# Substitutions in a nanobody against a Bordetella LprI-like protein

The target is the lysozyme inhibitor LprI-like N-terminal domain-containing protein from Bordetella.

Target sequence: MNACEAAIGNQPRTAMQACLSSRLKNAQENLQRAYARARDELKAIDSSATPHALQALKASRESFNVFMDKECKRQGAAMLGGSGSGDVELACQVALTRWRADALRQD

Starting nanobody, numbered sequentially along the chain: QVQLVETGGGLVQAGGSLRLSCAASGNGFRMNFVGWYRQAPGKQRELVAAISLGGLTFYADSVQGRFTISRDNAKNAVYLQMNSLTPEDTAVYFCNALVSRIDRPSDYYIYWGQGTQVTVSS

Here is the predicted structure of the unmutated complex.
């Protein structure tokens, strides 16, 4: 939210949604790369435990997506129809997507 | 400036319990999302449990029914109750939070704790 507020300045609120949507797309691409890297690391190990670890990664990914969708919709709904409810939902999605990607990196 | 402080780790026998705590220092901030991650040597970091500000929870399949995440918003703290521990639960446990200023609730920052060791002996 903060970076988009700075970027749009005095522009209409519709510019906020475009900014947040662009950041979400970038965050989703980064998260997809983080999942692919995690998957590829498991495949490279190629142990008898690898199939279970791949299933666990897939299940964790799917459950996190449900958690994010429900919570970000709740945050938007808590605006009670006020202006910016869609912006709040998008900002939540950007934050949680970045949060998941950060945690998947094994630096 | 926010710091996450984890406590409650240690050595426990299989079948035992531990309670981890994660508290945020500082005024004017709240933890919107808190996750507990664990990492054993040579393993990938795993999201174990998470809780939202509104109390929505997530659990990894491996801990469902054994672990409970909860929060105390007055203390700005999150807890992980870990029951029926097995040696497979041995790892460093990290608190990870999305934090915001109360006056700017859509500005999120990521903070990690330093980690706390949990060791379950057979």
């Amino acid at each position: 939210m903060n970076a988009c507020e700075a970027a749009i300045g005095n522009q209409p609120r519709t510019a906020m949604q475009a900014c947040l949507s662009s950041r979400l797309k970038n965050a989703q691409e980064n998260l997809q790369r983080a999942y692919a890297r995690a998957r590829d690391e498991l495949k490279a190990i190629d142990s008898s435990a690898t199939p279970h670890a791949l299933q666990a990664l897939k299940a964790s990914r799917e459950s996190f997506n449900v958690f994010m969708d429900k919570e970000c919709k709740r945050q938007g709904a808590a605006m009670l129809g006020g202006s910016g409810s869609g912006d709040v939902e998008l900002a939540c999605q950007v934050a949680l997507t970045r949060w998941r990607a950060d945690a998947l990196r094994q630096d | 400036q926010v710091q996450l402080v984890e406590t409650g780790g240690g050595l426990v026998q299989a079948g035992g319990s531990l309670r981890l705590s994660c508290a945020a220092s500082g005024n004017g901030f709240r933890m919107n999302f808190v996750g507990w991650y664990r990492q054993a040597p040579g393993k990938q970091r795993e999201l174990v449990a998470a809780i939202s500000l509104g109390g929505l929870t997530f659990y990894a399949d491996s801990v469902q029914g054994r672990f409970t995440i909860s929060r105390d918003n007055a203390k700005n703290a999150v807890y992980l109750q870990m029951n029926s521990l097995t040696p497979e639960d041995t790892a460093v446990y990290f608190c990870n939070a999305l934090v915001s200023r109360i006056d700017r609730p859509s500005d999120y920052y990521i903070y990690w704790g330093q980690g706390t060791q949990v060791t379950v002996s057979s």

Every structure and binding outcome here comes from computation rather than experiment.

1. The binder's Gly35, in CDR1, only grazes the target's Trp99. Is the Gly35→Ser variant's binding stronger or weaker? Prediction: Much weaker. No reliable bound arrangement emerges, which suggests there is little room here for even a small side chain. The starting design remains the current lead.

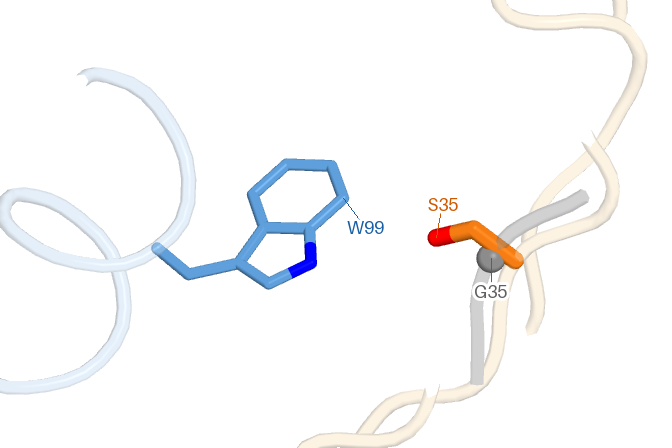
Gly35→Ser beside target Trp99, with the old residue in gray, the new one in orange and the target in blue. Here and below, any dashes link polar atoms that lie close in one sampled model; some don't hold up in repeat predictions, and the text doesn't count them.

2. In CDR3, the binder's Ser106 rests against the target's Met1. Would Ser106→Val help or hurt the interaction? Prediction: Neither, really. Valine meets target Glu5 and Ala91 instead, while the binder's Asp107 loses its hold on target Asn2. The changes may cancel out, and the substitution is dropped.

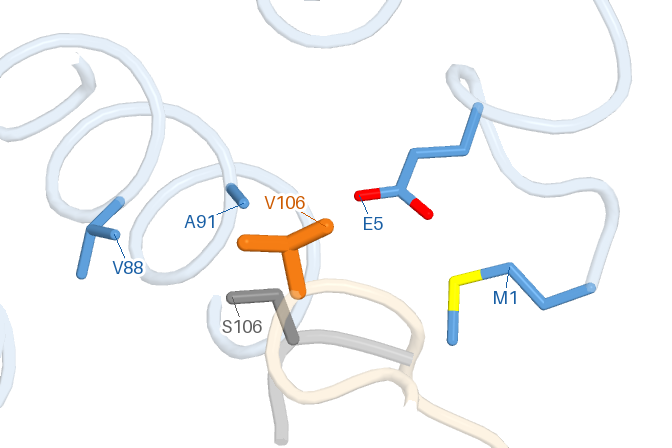
Ser106→Val with target Met1, Glu5, Val88 and Ala91.

3. The next candidate puts an acid in place of that same serine beside target Met1. Does Ser106→Asp bind more tightly than the current lead? Prediction: Yes, it binds more tightly. Aspartate lies against target Asn2, though close to the like charge of Glu5. Elsewhere, binder Leu47 gains contact with target Arg100, and binder Leu98 loses target Leu96. These mixed changes don't clearly explain the gain. The candidate becomes the current lead.

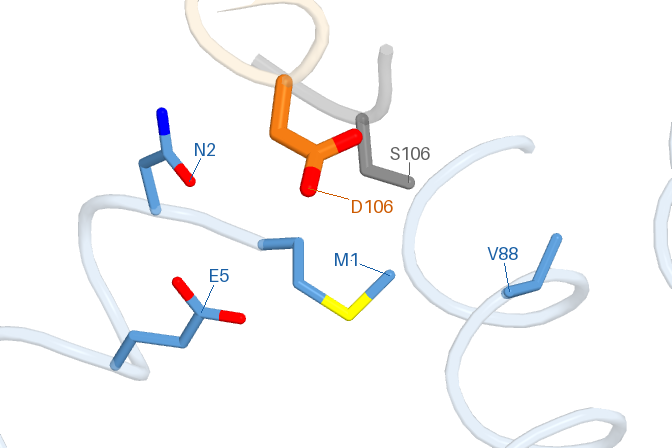
Ser106→Asp with target Met1, Asn2, Glu5 and Val88.

4. The binder's Leu56, in CDR2, lies across the target's Phe67, Lys70 and Glu71. If the current lead acquires Leu56→Val, which way does binding move? Prediction: Sharply upward. Valine keeps Phe67 and Glu71 but no longer reaches Lys70, and the binder's framework Tyr37 gains a hydrogen bond to target Arg100. A shorter side chain may let the nanobody settle better against the helices. Val56 is carried forward.

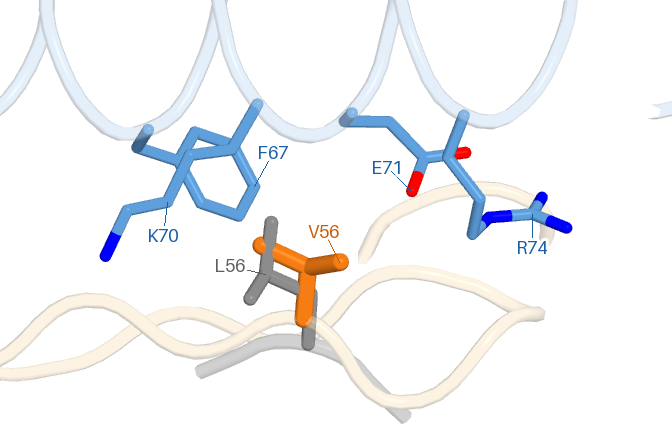
Leu56→Val with target Phe67, Lys70, Glu71 and Arg74.

5. The binder's Asp107, in CDR3, touches the target's Asn2 and hydrogen-bonds to it. Would you call the result of Asp107→Glu a stronger or weaker binder? Prediction: Neither; comparable to before. The longer acid still touches Asn2 but loses the hydrogen bond, so that bond probably contributes little. The lead keeps Asp107.

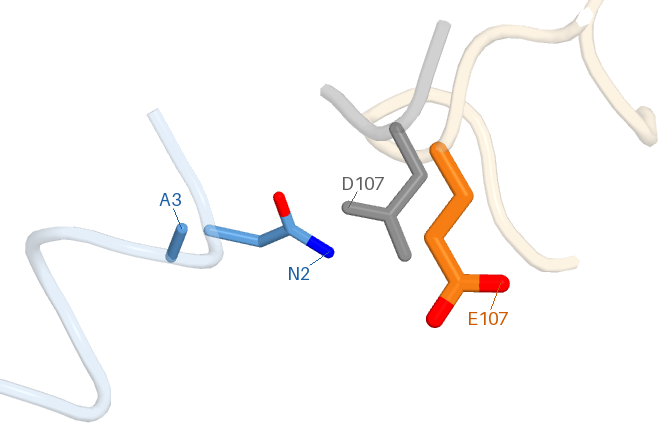
Asp107→Glu with target Asn2 and Ala3.

6. Further along CDR3, the binder's Ile110 sits against the target's Trp99 and Asp102. Which word fits the binding of Ile110→Trp, stronger or weaker? Prediction: Weaker, by a wide margin. The complex cannot be modelled with confidence. A bulky indole probably cannot fit where isoleucine nestles beside the target's own tryptophan, and Ile110 stays.

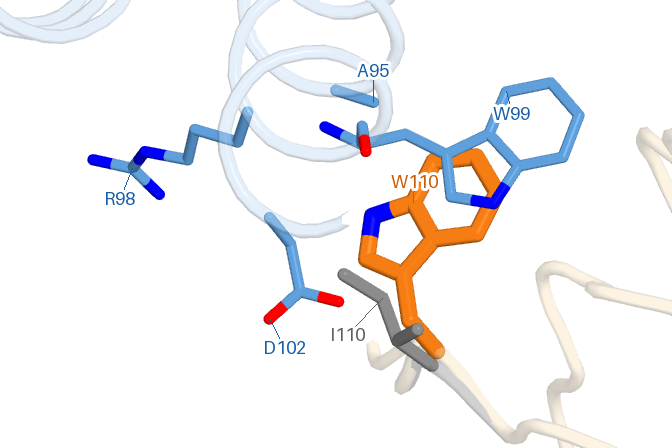
Ile110→Trp, overlaid on the earlier design's pose, with target Ala95, Arg98, Trp99 and Asp102.

7. The binder's Ala50, in CDR2, makes only glancing contact with the target's Phe67 and Trp99. Does Ala50→Val help or hurt? Prediction: It hurts. Valine presses on both aromatic rings, but binder Val56 loses contact with target Glu71. The extra bulk may prop CDR2 away from the helix, so the lead keeps alanine.

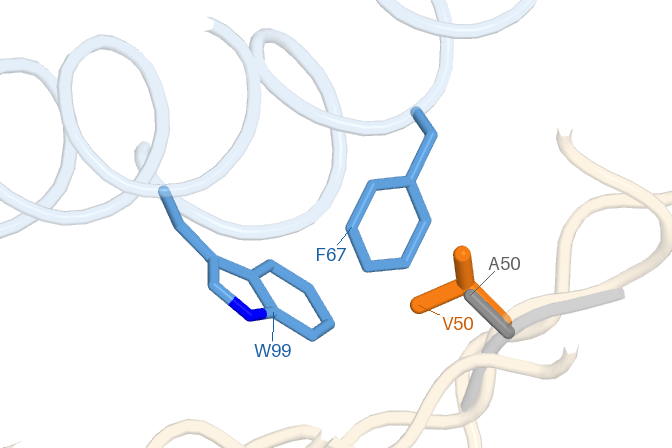
Ala50→Val with target Phe67 and Trp99.

8. Also in CDR2, the binder's Ser52 touches the target's Phe67 and Glu71, hydrogen-bonding to the latter. Does Ser52→Tyr bind more tightly than the current lead? Prediction: No; binding is far weaker. No dependable complex is found. Tyrosine also has a hydroxyl, but carries it on a large ring that likely cannot fit the serine's place. Ser52 is retained.

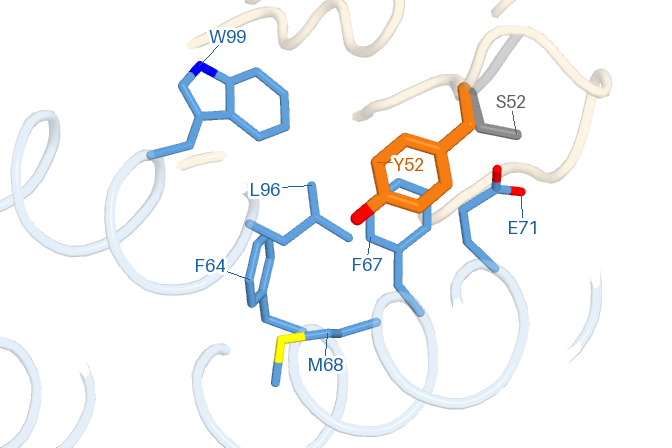
Ser52→Tyr, overlaid on the earlier design's pose, with target Phe67, Glu71, Trp99 and nearby residues.

9. The binder's Gly35 skims target Trp99, its Val56 contacts target Phe67 and Glu71, and its Thr57 brushes Phe67. Where does binding go with Gly35→Phe/Val56→Asn/Thr57→Tyr? Prediction: Steeply downward. The binder has no convincing placement, and the lead is unchanged. Phe35 is a suspect, given the result with serine there, but this candidate cannot separate the substitutions.

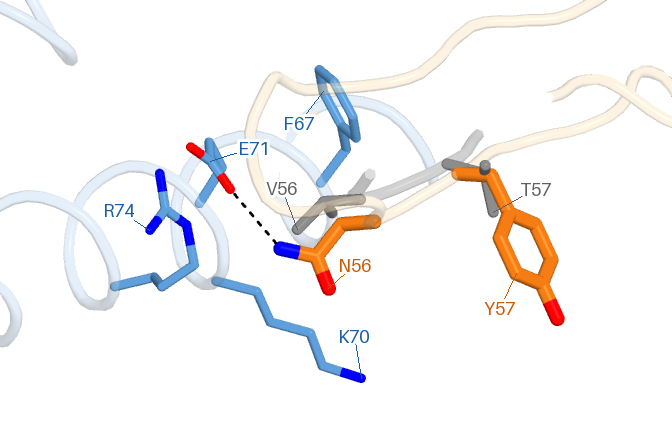
Val56→Asn and Thr57→Tyr with target Phe67, Lys70, Glu71 and Arg74.

10. The binder's Leu98, in CDR3, rests on the target's Ala95 and Trp99. Does Leu98→His make a stronger or weaker binder? Prediction: A much weaker one. Its position on the target becomes uncertain. A rigid, polar imidazole is presumably a poor match for this nonpolar patch, and Leu98 stays.

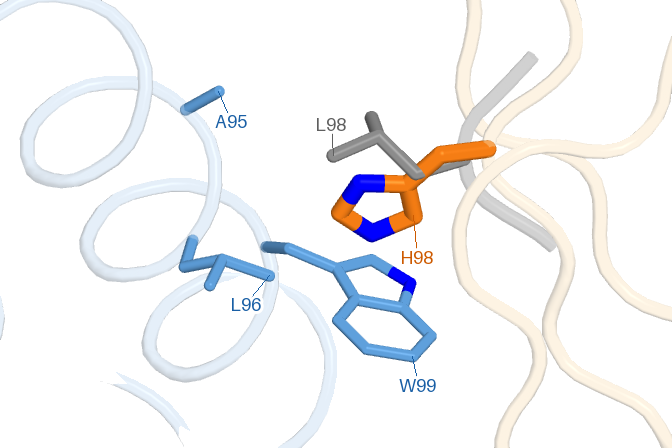
Leu98→His, overlaid on the earlier design's pose, with target Ala95, Leu96 and Trp99.

11. This candidate changes only the binder's Val56, which contacts target Phe67 and Glu71. Is binding stronger or weaker with Val56→Asn? Prediction: Neither; about equal. Asparagine stays against Phe67 and hydrogen-bonds to Glu71, so a compact polar residue seems to serve too. That points to Phe35, Tyr57 or the combination as the trouble in candidate 9. The lead keeps valine.

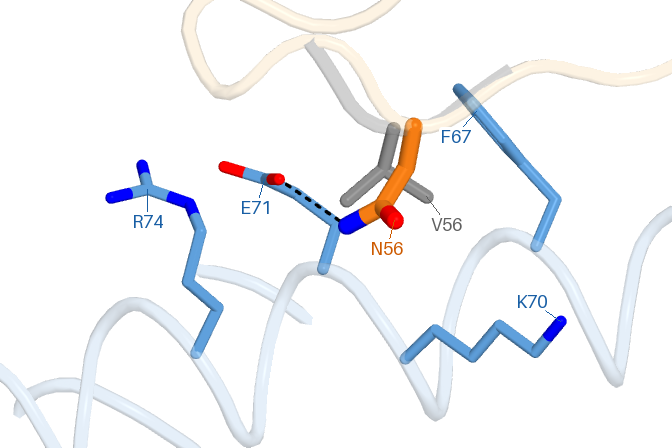
Val56→Asn with target Phe67, Lys70, Glu71 and Arg74.

12. The binder's Phe33, in CDR1, lies against target Glu71, Leu96 and Trp99. Its Ser52 hydrogen-bonds to target Glu71, and its Asn96, in CDR3, to target Trp99. Would Phe33→Met/Ser52→His/Asn96→Phe help or hurt? Prediction: Hurt, badly. No trustworthy complex results. Swapping small hydrogen-bonding residues for rings may crowd the interface, though no single substitution can be blamed. None is kept.

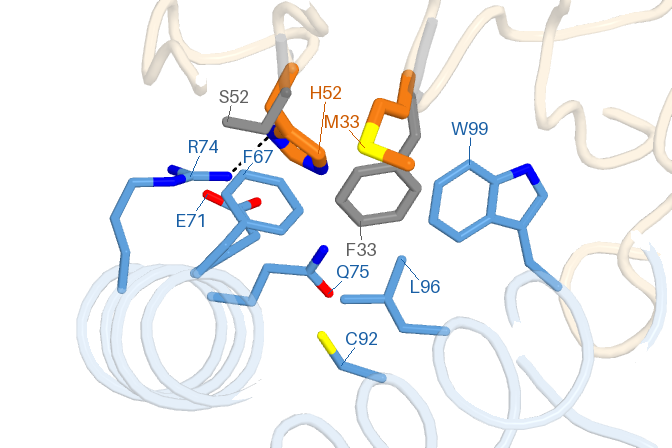
Phe33→Met and Ser52→His with target Phe67, Glu71, Leu96, Trp99 and nearby residues.

13. The binder's Phe33 touches target Glu71, Leu96 and Trp99, its Asp106 sits by target Met1 and Glu5, and its Asp107 hydrogen-bonds to target Asn2. Does Phe33→Tyr/Asp106→Glu/Asp107→Asn bind more tightly than the current lead? Prediction: Yes, it does. Tyr33 keeps the ring's contacts and adds a hydrogen bond to target Gln75. Glu106 only skims the target's N-terminus, Asn107 has no consistent partner, and binder Tyr108 gains a hydrogen bond to target Arg98. The new bonds or reduced repulsion near Glu5 could be responsible, but the effects aren't separable. All three substitutions enter the lead.

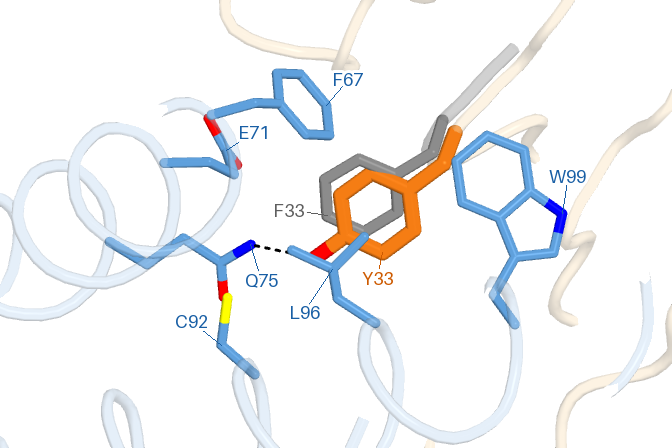
Phe33→Tyr with target Glu71, Gln75, Leu96, Trp99 and nearby residues.

14. The binder's Gly54, in CDR2, is just within reach of the target's Arg74. If the current lead acquires Gly54→Tyr, which way does binding move? Prediction: Downward. The ring does settle against Arg74, so the contacts don't explain the loss. The loop may need a backbone shape that glycine adopts more easily. Gly54 stays.

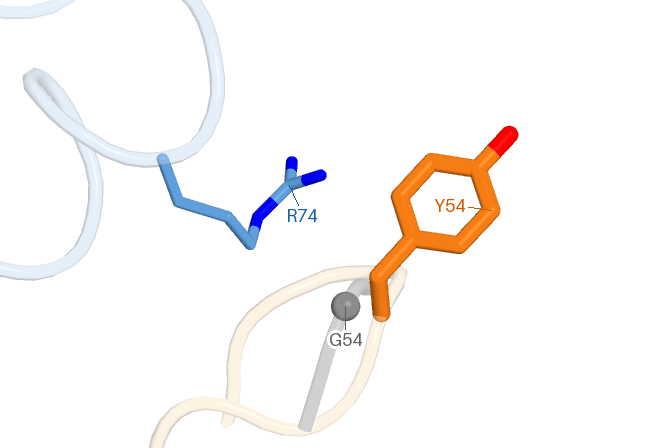
Gly54→Tyr with target Arg74.

15. The binder's Val56 still contacts target Phe67 and Glu71. Would restoring the original residue with Val56→Leu give a stronger or weaker binder? Prediction: Weaker. Leucine reaches target Lys70 again, binder Glu106 meets target Met1, and binder Trp112 hydrogen-bonds to target Asp102. The added contacts bring no net benefit, consistent with position 56 preferring a shorter side chain. Valine remains.

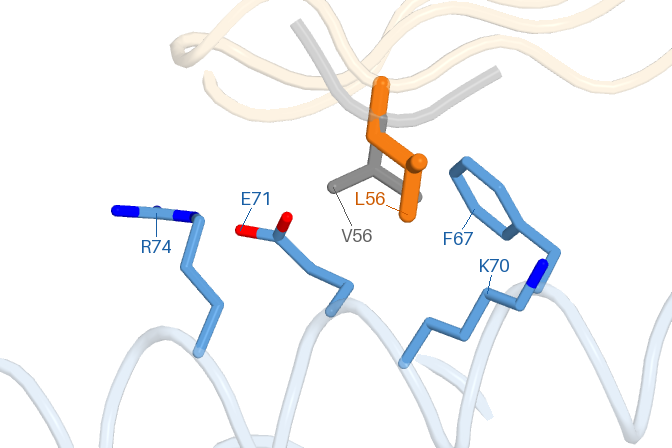
Val56→Leu with target Phe67, Lys70, Glu71 and Arg74.

16. The binder's Phe58, in CDR2, covers target Ser63, Phe64 and Phe67. Its Asn96 hydrogen-bonds to target Trp99, while its Tyr108 touches target Met1 and Ala95 and bonds to Arg98. Is binding stronger or weaker with Phe58→Tyr/Asn96→Tyr/Tyr108→Lys? Prediction: Far weaker. No credible bound structure appears. A ring at 96 could crowd Trp99, and Lys108 could repel Arg98, but neither is tested alone. The lead is unchanged.

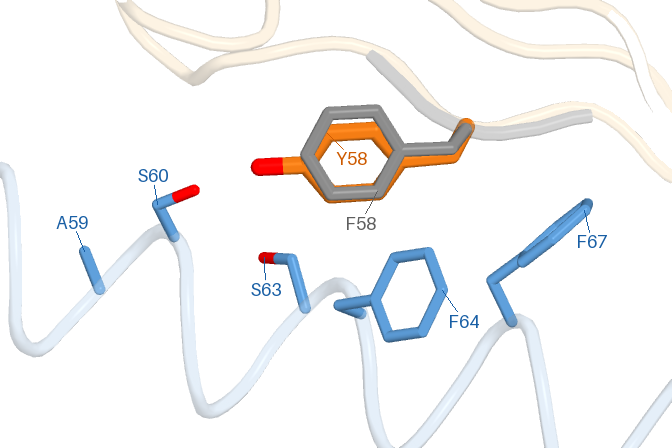
Phe58→Tyr, overlaid on the earlier design's pose, with target Ser63, Phe64, Phe67 and nearby residues.

17. The binder's Tyr33 lies against target Glu71, Leu96 and Trp99 and hydrogen-bonds to Gln75. Would Tyr33→Ser help or hurt? Prediction: Neither, really. Serine keeps only Trp99, and binder Tyr108 loses its bond to target Arg98. CDR2 may compensate: Ala50 meets target Phe67, the Gly54 backbone hydrogen-bonds to target Glu71, and Phe58 reaches target Ser60. The ring appears dispensable, though the lead retains it.

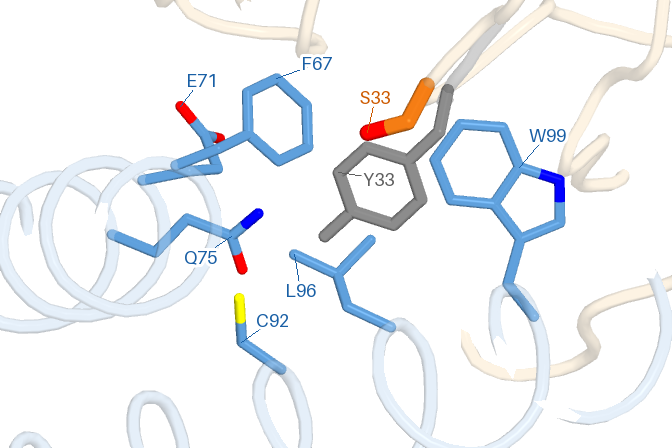
Tyr33→Ser with target Glu71, Gln75, Leu96, Trp99 and nearby residues.

The best design overall is candidate 13, which differs from the start by Phe33→Tyr/Leu56→Val/Ser106→Glu/Asp107→Asn. Its interface is modelled with confidence, and it is predicted to bind far better than the starting nanobody.

Final sequence: QVQLVETGGGLVQAGGSLRLSCAASGNGFRMNYVGWYRQAPGKQRELVAAISLGGVTFYADSVQGRFTISRDNAKNAVYLQMNSLTPEDTAVYFCNALVSRIDRPENYYIYWGQGTQVTVSS

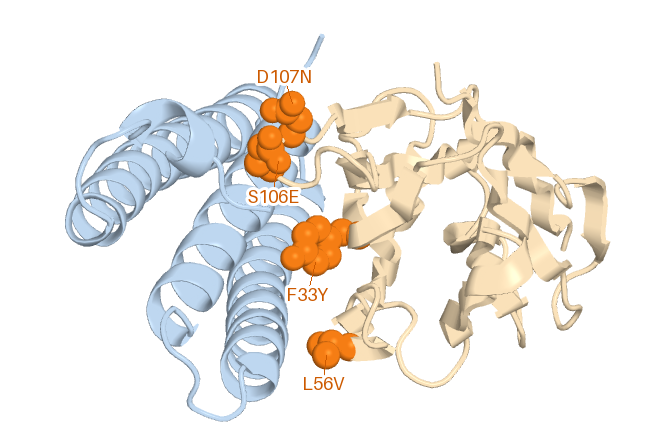
The whole final complex, with the target in pale blue, the binder in pale orange and the side chains that differ from the start as orange spheres.

What does this target want from a binder? The predictions favor a close fit around its Trp99, Phe67 and Glu71. Around Trp99, that means aliphatic side chains at binder positions 98 and 110, a hydrogen-bonding asparagine at 96, and very little bulk at 35 and 50. Along the helix bearing Phe67 and Glu71, they favor a small hydrogen-bond donor at binder position 52, a compact valine or asparagine at 56, and glycine at 54.

The binder's Phe58 and Tyr108 supply aromatic contacts. Its framework residues Tyr37, Gln44, Arg45, Leu47 and Trp112 extend the modelled interface to target Ala38, Glu41, Arg100 and Ala103, among others. None of these binder residues is varied alone, so their individual worth is unknown. Position 33 accepts tyrosine or serine, and the lead's polar residues at 106 and 107 need little direct contact.

Above all, the predictions argue against added bulk at binder positions 35, 50, 52, 54, 56 and 110, and against a polar ring at 98. On this surface, a side chain that touches more of the target is often predicted to bind less well.